# Designing a minibinder for ribosome recycling factor

The target is ribosome recycling factor from Candidatus Purcelliella pentastirinorum.

Target sequence: MFIYFEEIIFMLNDILNKTDNDMKKCFYKFITNISKIRTGRVSTSLLENISVEYYGNVSLLKYISNITVDNNNTLKVSVFDFSIIPIICKAILKSNLGVNPNVIGNNIKIIFPYLTKERKLFLKKILHDETEKNKIIIRNIRRIYNNKLKKLLKNKEINISNERNKKNDIQKLTNKYMKKIQDIYIEKKREI

Starting binder sequence: SKEKIEELERQVKEAQAEDDKYRKEWDKIPYDEDEKEAARLLKKIFQLIKKKAALYKQLAALQ

In silico complex, binder last:
């Protein structure tokens, strides 16, 4: 029994959609992972995910305070409730950022030491390896779905023209996400 | 200590060499063959990347 032409098109488009979704997930995980790497300018993301016990509940610092950039190496944490300042300071010290919070009224100033040339070098190496890791994941996704196309050809569910055309589409997706990853890498490297 | 830095740098070089080796092996596997070996090599590569990241952090702390 031959598979109808419309069924072949749906099957091939489903493979392409799954490829894109898997590559997209990889790309957004990459964005999340590199956002944790400190740049030459401090950003609020350095403090946002610090866990603080707030009235018996654990909350992220960003939900119980206002975190702003005071200058290139200083963050300011403003709170509504003065009573939680000691708890926040303790959480910051536990976070191993290597900084000492300085309380000024209802604000907590956090001065980050400037990155040395040597420390920037090692951060750039970490960024490079994370970038290469995500490129490998993209190529592995390509391998997985190219193999699925090969199995469909072997089972005579598609012809060689179908396989060739859809492999080209998968390669275009691969190139798209490789370029996206590379562009983000260059931008983040410049900011370190 | 200088001795600690030199040991960490040696470990980075070893991890980098193994990483390069496994990446070359992974690249050589045809896409329609040896899925278990390809997965094994990826696991090795990712373990080495994690190890290098930890070593870079230790080296940065000593600078």
């Amino acid at each position: 029994m031959f598979i109808y032409f419309e069924e072949i098109i749906f099957m091939l488009n489903d493979i392409l959609n799954k490829t894109d979704n898997d590559m997209k997930k990889c790309f957004y995980k990459f964005i999340t992972n590199i956002s944790k790497i400190r740049t030459g300018r401090v950003s609020t993301s350095l403090l946002e995910n610090i866990s603080v016990e707030y009235y018996g509940n654990v909350s992220l610092l960003k939900y119980i305070s206002n975190i702003t950039v005071d200058n290139n190496n200083t963050l300011k944490v403003s709170v509504f409730d003065f009573s939680i300042i000691p708890i926040i300071c303790k959480a910051i010290l536990k976070s191993n950022l290597g900084v000492n919070p300085n309380v000024i009224g209802n604000n907590i100033k956090i001065i980050f030491p400037y990155l040395t040339k040597e420390r920037k070098l090692f951060l750039k190496k970490i960024l490079h390896d994370e970038t290469e890791k995500n490129k490998i994941i993209i190529r592995n996704i390509r391998r997985i779905y190219n193999n699925k196309l090969k199995k469909l050809l072997k089972n005579k569910e598609i012809n060689i023209s179908n396989e060739r055309n859809k492999k080209n589409d998968i390669q275009k997706l691969t190139n798209k996400y490789m370029k996206k990853i590379q562009d983000i890498y260059i931008e983040k490297k410049r900011e370190i | 200590s200088k001795e600690k830095i030199e040991e960490l740098e040696r470990q980075v070089k070893e991890a980098q060499a193994e990483d390069d080796k496994y990446r070359k092996e992974w690249d050589k596997i045809p896409y329609d063959e040896d899925e278990k070996e390809a997965a094994r090599l990826l696991k090795k590569i990712f373990q080495l990347i994690k190890k290098k990241a930890a070593l870079y952090k230790q080296l940065a702390a000593l600078q």

All structures and outcomes here come from computer predictions evaluated at the binding interface, and none is measured.

1. Problem: What does K57Q+A60V, late in the binder's second helix, do to the starting design? Solution: Predicted binding is reduced. Gln57 rests against target Ile126, as the lysine does. Val60 keeps alanine's contact with target Phe122 and adds Leu123 and Arg119, with a backbone hydrogen bond to the latter, while binder Ala38 loses target Arg143. The contacts do not clearly explain the decline, and the starting design stays.

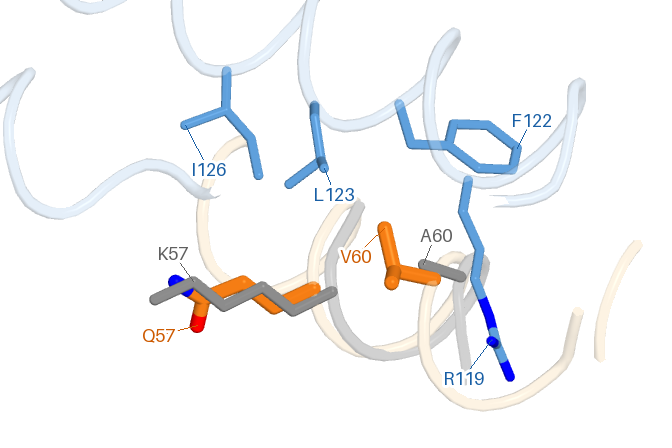
K57Q+A60V beside target Arg119, Phe122, Leu123 and Ile126, with old side chains in gray, new ones in orange and target residues in blue. The close-ups each come from a single predicted structure, whose polar contacts are dashed; the text follows the consensus of the predictions, so the two can differ.

2. Problem: How does Q63R, which puts a positive side chain at the binder's C-terminus, fare? Solution: The calculation disfavors it, and Gln63 stays. Arginine touches the same target residues as glutamine, Glu118 and Phe122, and forms no salt bridge with the glutamate, so its charge seems to buy nothing. Binder Ala38 again loses target Arg143.

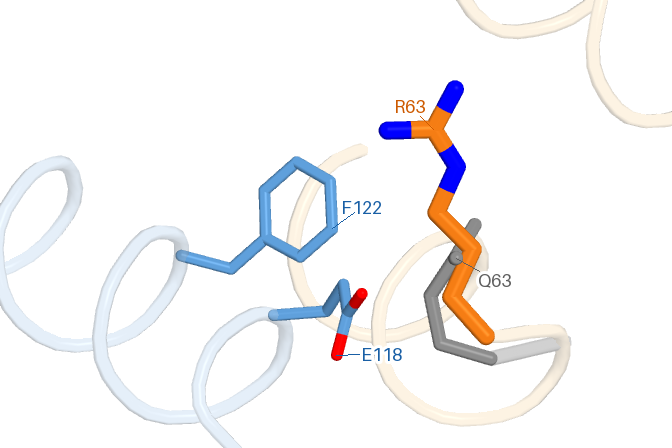
Q63R beside target Glu118 and Phe122.

3. Problem: What happens with L42F+F46Y, which enlarges neighboring side chains on the second helix? Solution: Predicted binding is greatly reduced, and the mutant is dropped. In the starting design, Leu42 meets target Asn140 and Phe46 lies against target Lys133 and Ile137. The mutant cannot be placed reliably on the target, leaving no new contacts to interpret and no way to blame either mutation alone.

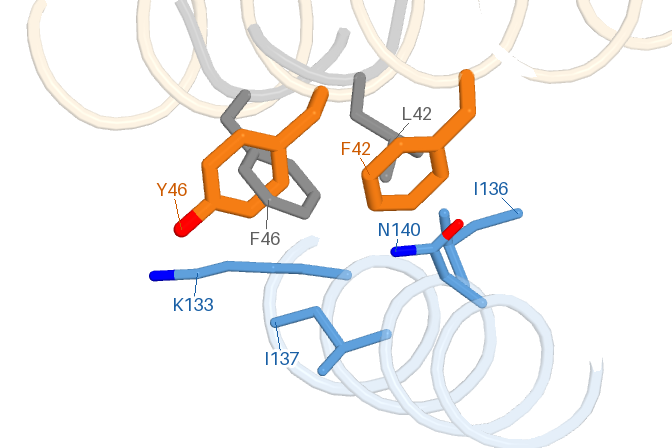
L42F+F46Y with target Lys133, Ile136, Ile137 and Asn140.

4. Problem: What comes of Y31D, which trades a ring for a short acid in the loop between the binder's helices? Solution: Predicted binding is improved, making this the best design so far. Tyr31 spreads over target Arg143, Asn146, Asn147 and Lys150 and hydrogen bonds to Lys167, whereas Asp31 forms a salt bridge with target Arg142. Binder Asp32 gains contact with target Asn146 and a salt bridge to Lys167, and binder Leu42 reaches target Ile136. This positively charged patch probably rewards charge pairing more than broad coverage by a ring.

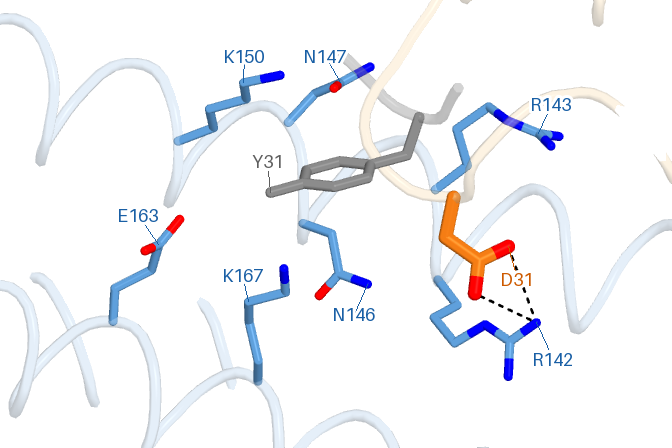
Y31D among target Arg142, Arg143, Asn146, Asn147, Lys150 and Lys167.

5. Problem: With Asp31 carried forward, what does I49R do in the middle of the second helix? Solution: It is strongly disfavored by the calculation, so Ile49 stays. Isoleucine sits against target Asp129 and Lys133, but arginine keeps only Lys133 and makes no salt bridge with the aspartate. Replacing compact hydrophobic packing with a positive charge beside a lysine is a likely cost.

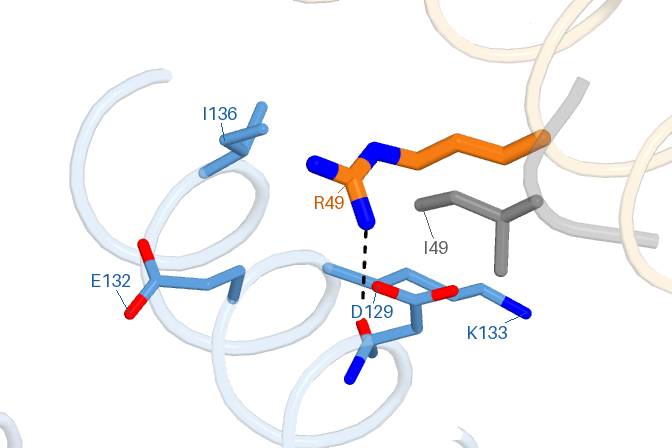
I49R near target Asp129, Glu132, Lys133 and Ile136.

6. Problem: How does W26Y+A60V, with a mutation in each binder helix, compare? Solution: Predicted binding is sharply reduced, and neither mutation is kept. Trp26 covers target Ile136, Arg139 and Asn140, which the smaller Tyr26 only grazes. Val60 keeps target Phe122 and adds Arg119, including a backbone hydrogen bond, while binder Asp32 loses its salt bridge to target Lys167. Looser packing and the missing bridge may both matter, but this mutant cannot separate the effects of its mutations.

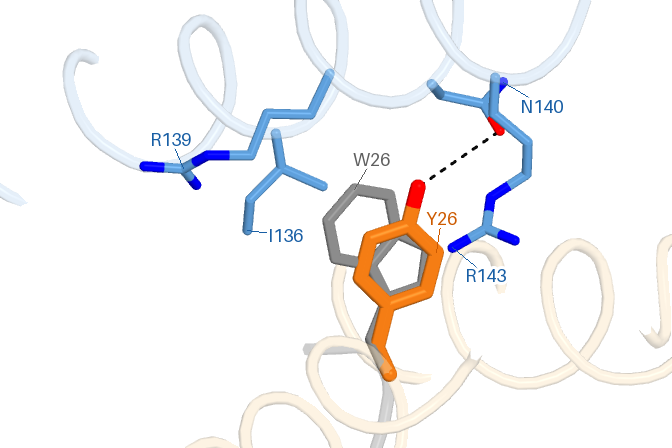
W26Y beside target Ile136, Arg139, Asn140 and Arg143.

7. Problem: What is the effect of L59A, near the end of the second helix? Solution: The mutation is disfavored by the calculation and left behind. Both leucine and alanine touch target Phe122, but a lone methyl group offers the aromatic ring much less hydrophobic surface. A contact can persist while burying less, which may be what happens here.

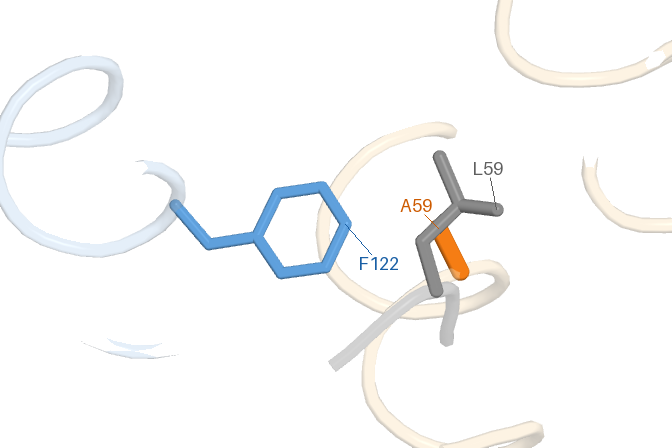
L59A next to target Phe122.

8. Problem: What does A60V do on its own? Solution: Predicted binding is reduced, so Ala60 stays. Valine retains target Phe122 and adds Arg119. Farther away, the binder's loop rearranges its contacts, with Asp31 replacing Asp32 at target Asn146, and binder Leu42 loses target Ile136. The local contacts do not explain the result, but they show that touching more of the target need not help.

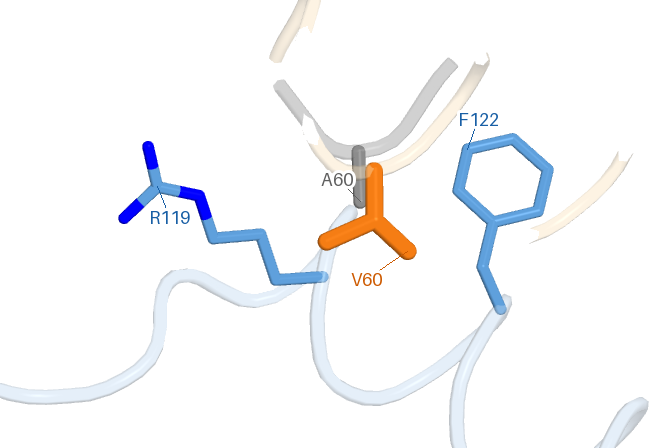
A60V beside target Arg119 and Phe122.

9. Problem: How does the design respond to D32K+E33Q in its central loop? Solution: The calculation strongly disfavors this mutant, and it is discarded. Asp32 forms salt bridges with target Lys150 and Lys167, while Glu33 pairs with target Lys150 and makes backbone hydrogen bonds with Arg143 and Asn147. The prediction finds no dependable bound arrangement for the mutant. Removing both acids and adding a lysine plausibly spoils the charge match with this basic surface.

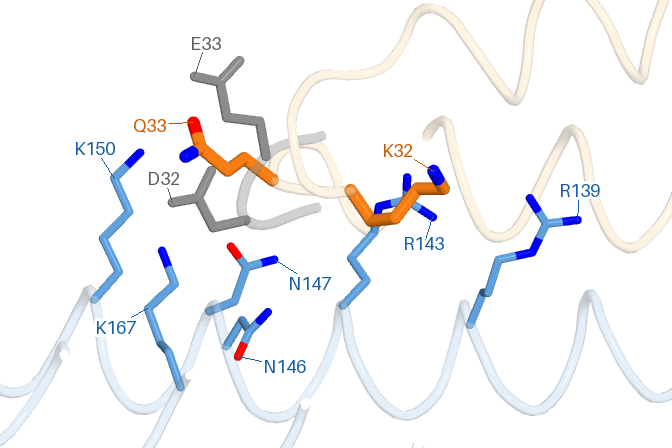
D32K+E33Q laid onto the earlier design's pose, near target Arg143, Asn147, Lys150 and Lys167.

10. Problem: What follows from A38L+L42N, early in the second helix? Solution: Predicted binding is greatly reduced, and both mutations are dropped. Leu38 touches target Arg143, as alanine does. Asn42 hydrogen bonds to target Asn140 but gives up leucine's packing against Asn140 and Ile136, and binder Pro30 loses its backbone hydrogen bond to target Arg143. The new polar bond may be a poor trade for hydrophobic contact, though the larger Leu38 could also disturb the loop.

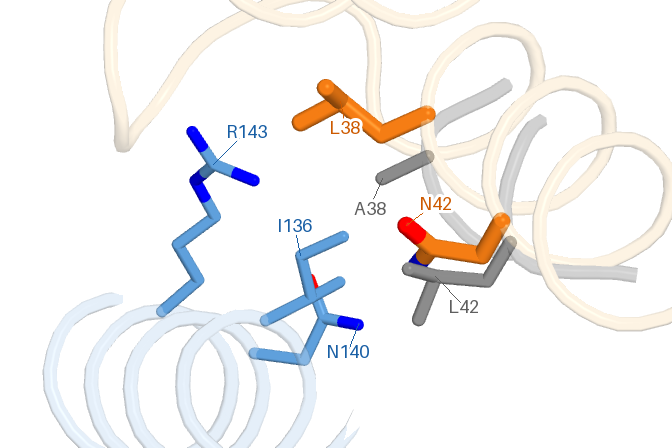
A38L+L42N with target Ile136, Asn140 and Arg143.

11. Problem: What does F46W, a larger aromatic on the second helix, change? Solution: It is heavily disfavored by the calculation, and Phe46 remains. Both rings lie against target Lys133 and Ile137, so the immediate partners do not explain the drop. Binder Leu42 loses target Ile136 and the loop contacts shift, suggesting that the bulkier indole may alter how the binder sits.

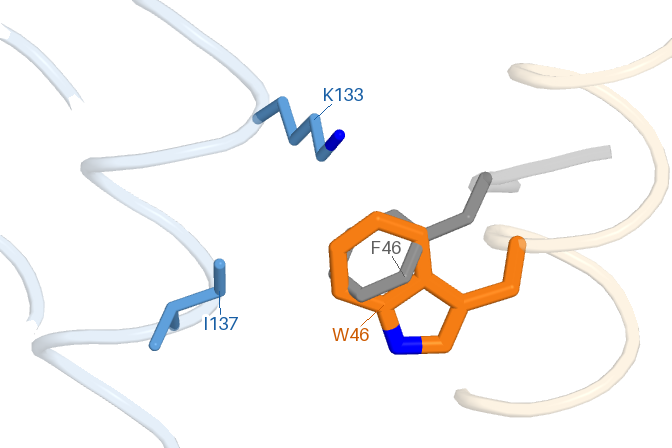
F46W against target Lys133 and Ile137.

12. Problem: How does L59I, which changes shape but not size on the second helix, fare? Solution: Predicted binding is reduced, and Leu59 is retained. Isoleucine still meets target Phe122, while binder Phe46 loses target Lys133 and the loop contacts change. Taken with L59A, this suggests that leucine's particular reach and branching suit the target ring.

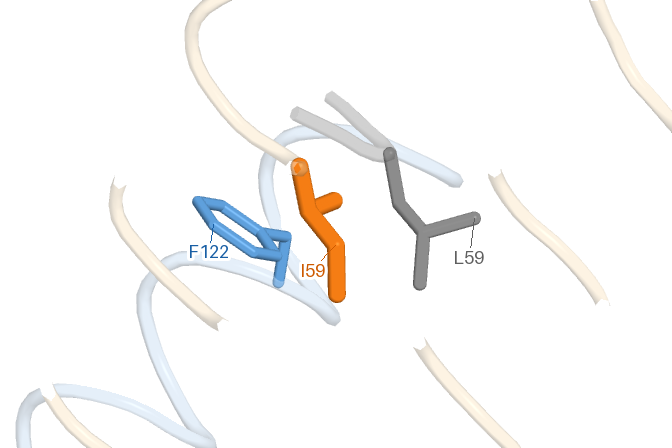
L59I next to target Phe122.

13. Problem: What happens when A53I lengthens a side chain on the second helix? Solution: The calculation favors it, and it becomes the best design so far. Ala53 only brushes target Ile126, whereas Ile53 settles against target Asp129 and Glu130. Even acidic residues have carbon atoms to pack against, so isoleucine probably fills space that alanine leaves empty. The gain comes despite binder Asp32 now lying close to the like charge of target Glu163.

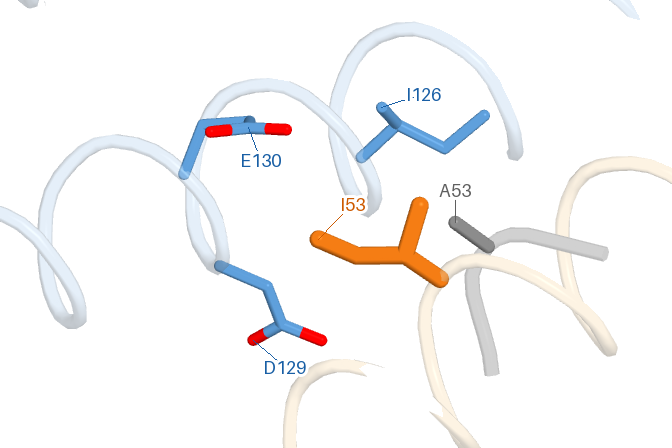
A53I near target Ile126, Asp129 and Glu130.

14. Problem: With Asp31 and Ile53 in place, what does L42F+Q63H do? Solution: Predicted binding is improved, and both mutations join the best design so far. Leu42 at this stage touches only target Asn140, while Phe42 also reaches Ile136 and Ile137. Binder Ile45 and Ile49 close in on target Ile136 too. At the terminus, His63 keeps target Glu118 and Phe122 and adds a backbone hydrogen bond with Arg119. The fuller hydrophobic cluster, the terminal bond or both could account for the gain.

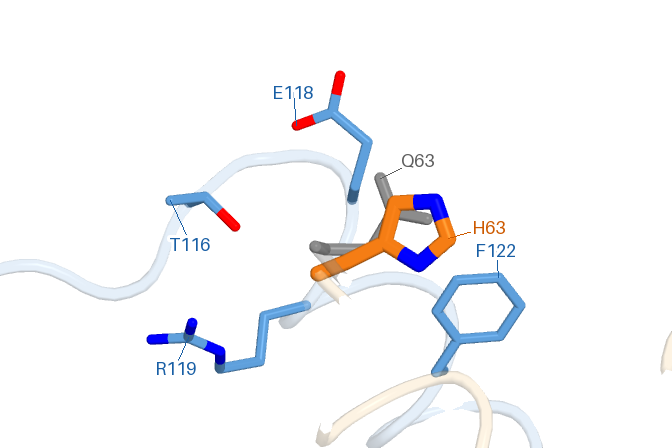
Q63H beside target Thr116, Glu118, Arg119 and Phe122.

15. Problem: What is the result of F42A in this new background? Solution: Predicted binding is reduced, so Phe42 stays. Phenylalanine spans target Ile136, Ile137 and Asn140, while alanine scarcely reaches Ile136 and Asn140. Binder Asp31 also loses its salt bridge to target Arg142. This supports a substantial hydrophobic side chain at position 42, although it does not test phenylalanine against leucine.

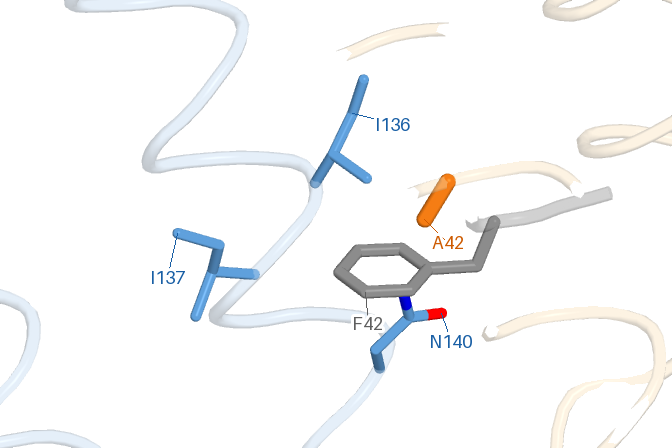
F42A with target Ile136, Ile137 and Asn140.

16. Problem: How does R23K+F46Y, changing the first and second helices together, compare? Solution: Predicted binding is essentially unchanged, and the mutant is not adopted. Lys23 preserves arginine's salt bridge with target Glu132, and Tyr46 preserves phenylalanine's contacts with target Lys133 and Ile137. The same Phe42 and Tyr46 pairing is strongly disfavored in mutant 3, so its effect appears to depend on the rest of the binder.

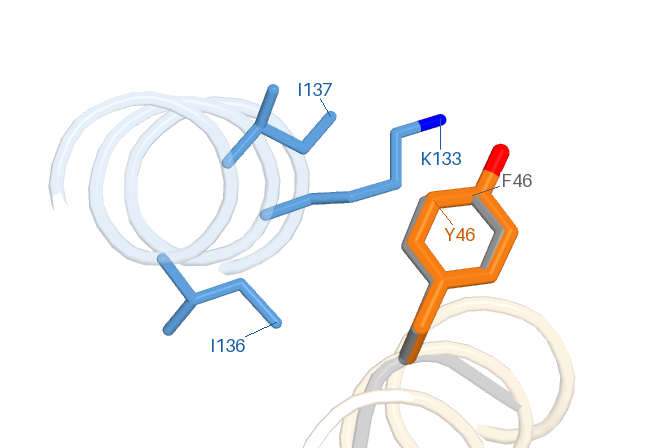
F46Y near target Lys133, Ile136 and Ile137.

17. Problem: What does W26Y do alone on the first helix? Solution: The calculation has no clear preference, and Trp26 stays. Tyrosine gives up tryptophan's packing against target Arg139 and Asn140 but retains Ile136 and Arg143, adding a further hydrogen bond to that arginine. Binder Ile45 and Ile49 lose target Ile136. The new bond may offset the lost packing. Unlike mutant 6, this one lacks Val60 and includes the later improvements, and either difference could matter.

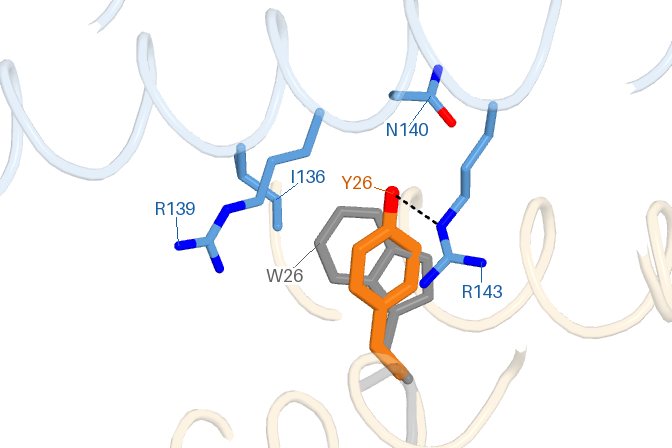
W26Y among target Ile136, Arg139, Asn140 and Arg143.

18. Problem: What comes of A60I+H63Q at the binder's C-terminal end? Solution: Predicted binding is about the same, so neither mutation is carried forward. Ala60 only skims target Arg119 and Phe122, while Ile60 sits against Phe122 and Leu123. Gln63 touches target Arg119 and Phe122 but lacks histidine's Glu118 contact and backbone hydrogen bond, and binder Lys57 loses target Ile126. The gains and losses may cancel.

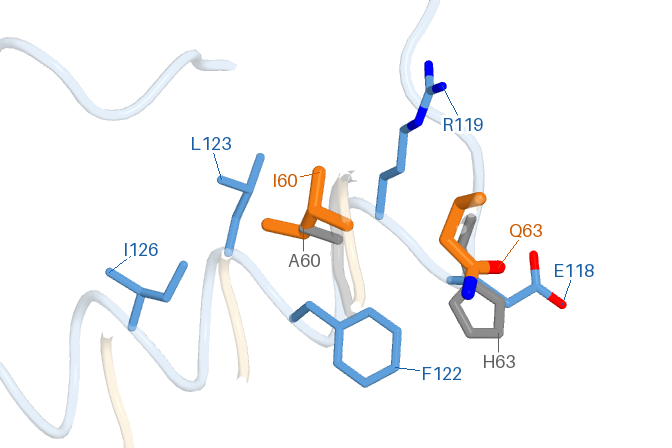
A60I+H63Q beside target Glu118, Arg119, Phe122, Leu123 and Ile126.

The best design overall is mutant 14, which carries Y31D+L42F+A53I+Q63H. Its predicted binding is greatly improved over the start, and its interface is modelled with confidence.

Final binder sequence: SKEKIEELERQVKEAQAEDDKYRKEWDKIPDDEDEKEAARLFKKIFQLIKKKIALYKQLAALH

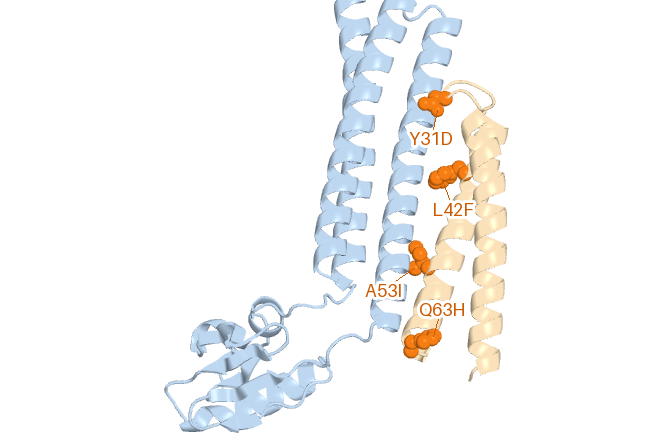
The whole final complex, with the target in pale blue, the binder in pale orange and the side chains that differ from the start as orange spheres.

Against this target, the predictions favor an acidic loop beside a closely fitted hydrophobic face. Binder Asp31 pairs with target Arg142 and Arg143, binder Asp32 with target Lys167, and nearby binder Glu35 with target Lys151. Charges match along the helices too, where binder Arg23, Asp27 and Lys52 meet target Glu132, Arg139 and Asp129, respectively.

Around target Ile136 and Ile137, the favored binder has aromatics at positions 26, 42 and 46, supported by Ile45 and Ile49. Binder Ile53 extends the packing to target Asp129 and Glu130, while binder Tyr56, Leu59 and His63 surround target Phe122. In the final background, the predictions tolerate Tyr26, or Lys23 together with Tyr46, without a gain.

The calculation argues against replacing the binder's loop acids with lysine and glutamine, and against tryptophan at 46, arginine at 49 or 63, alanine at 42, alanine or isoleucine at 59, and valine at 60. Asn42 paired with Leu38 is also disfavored. Extra contacts alone are a poor guide: the predictions favor matched charge and fitted shape, judged in the context of the whole binder.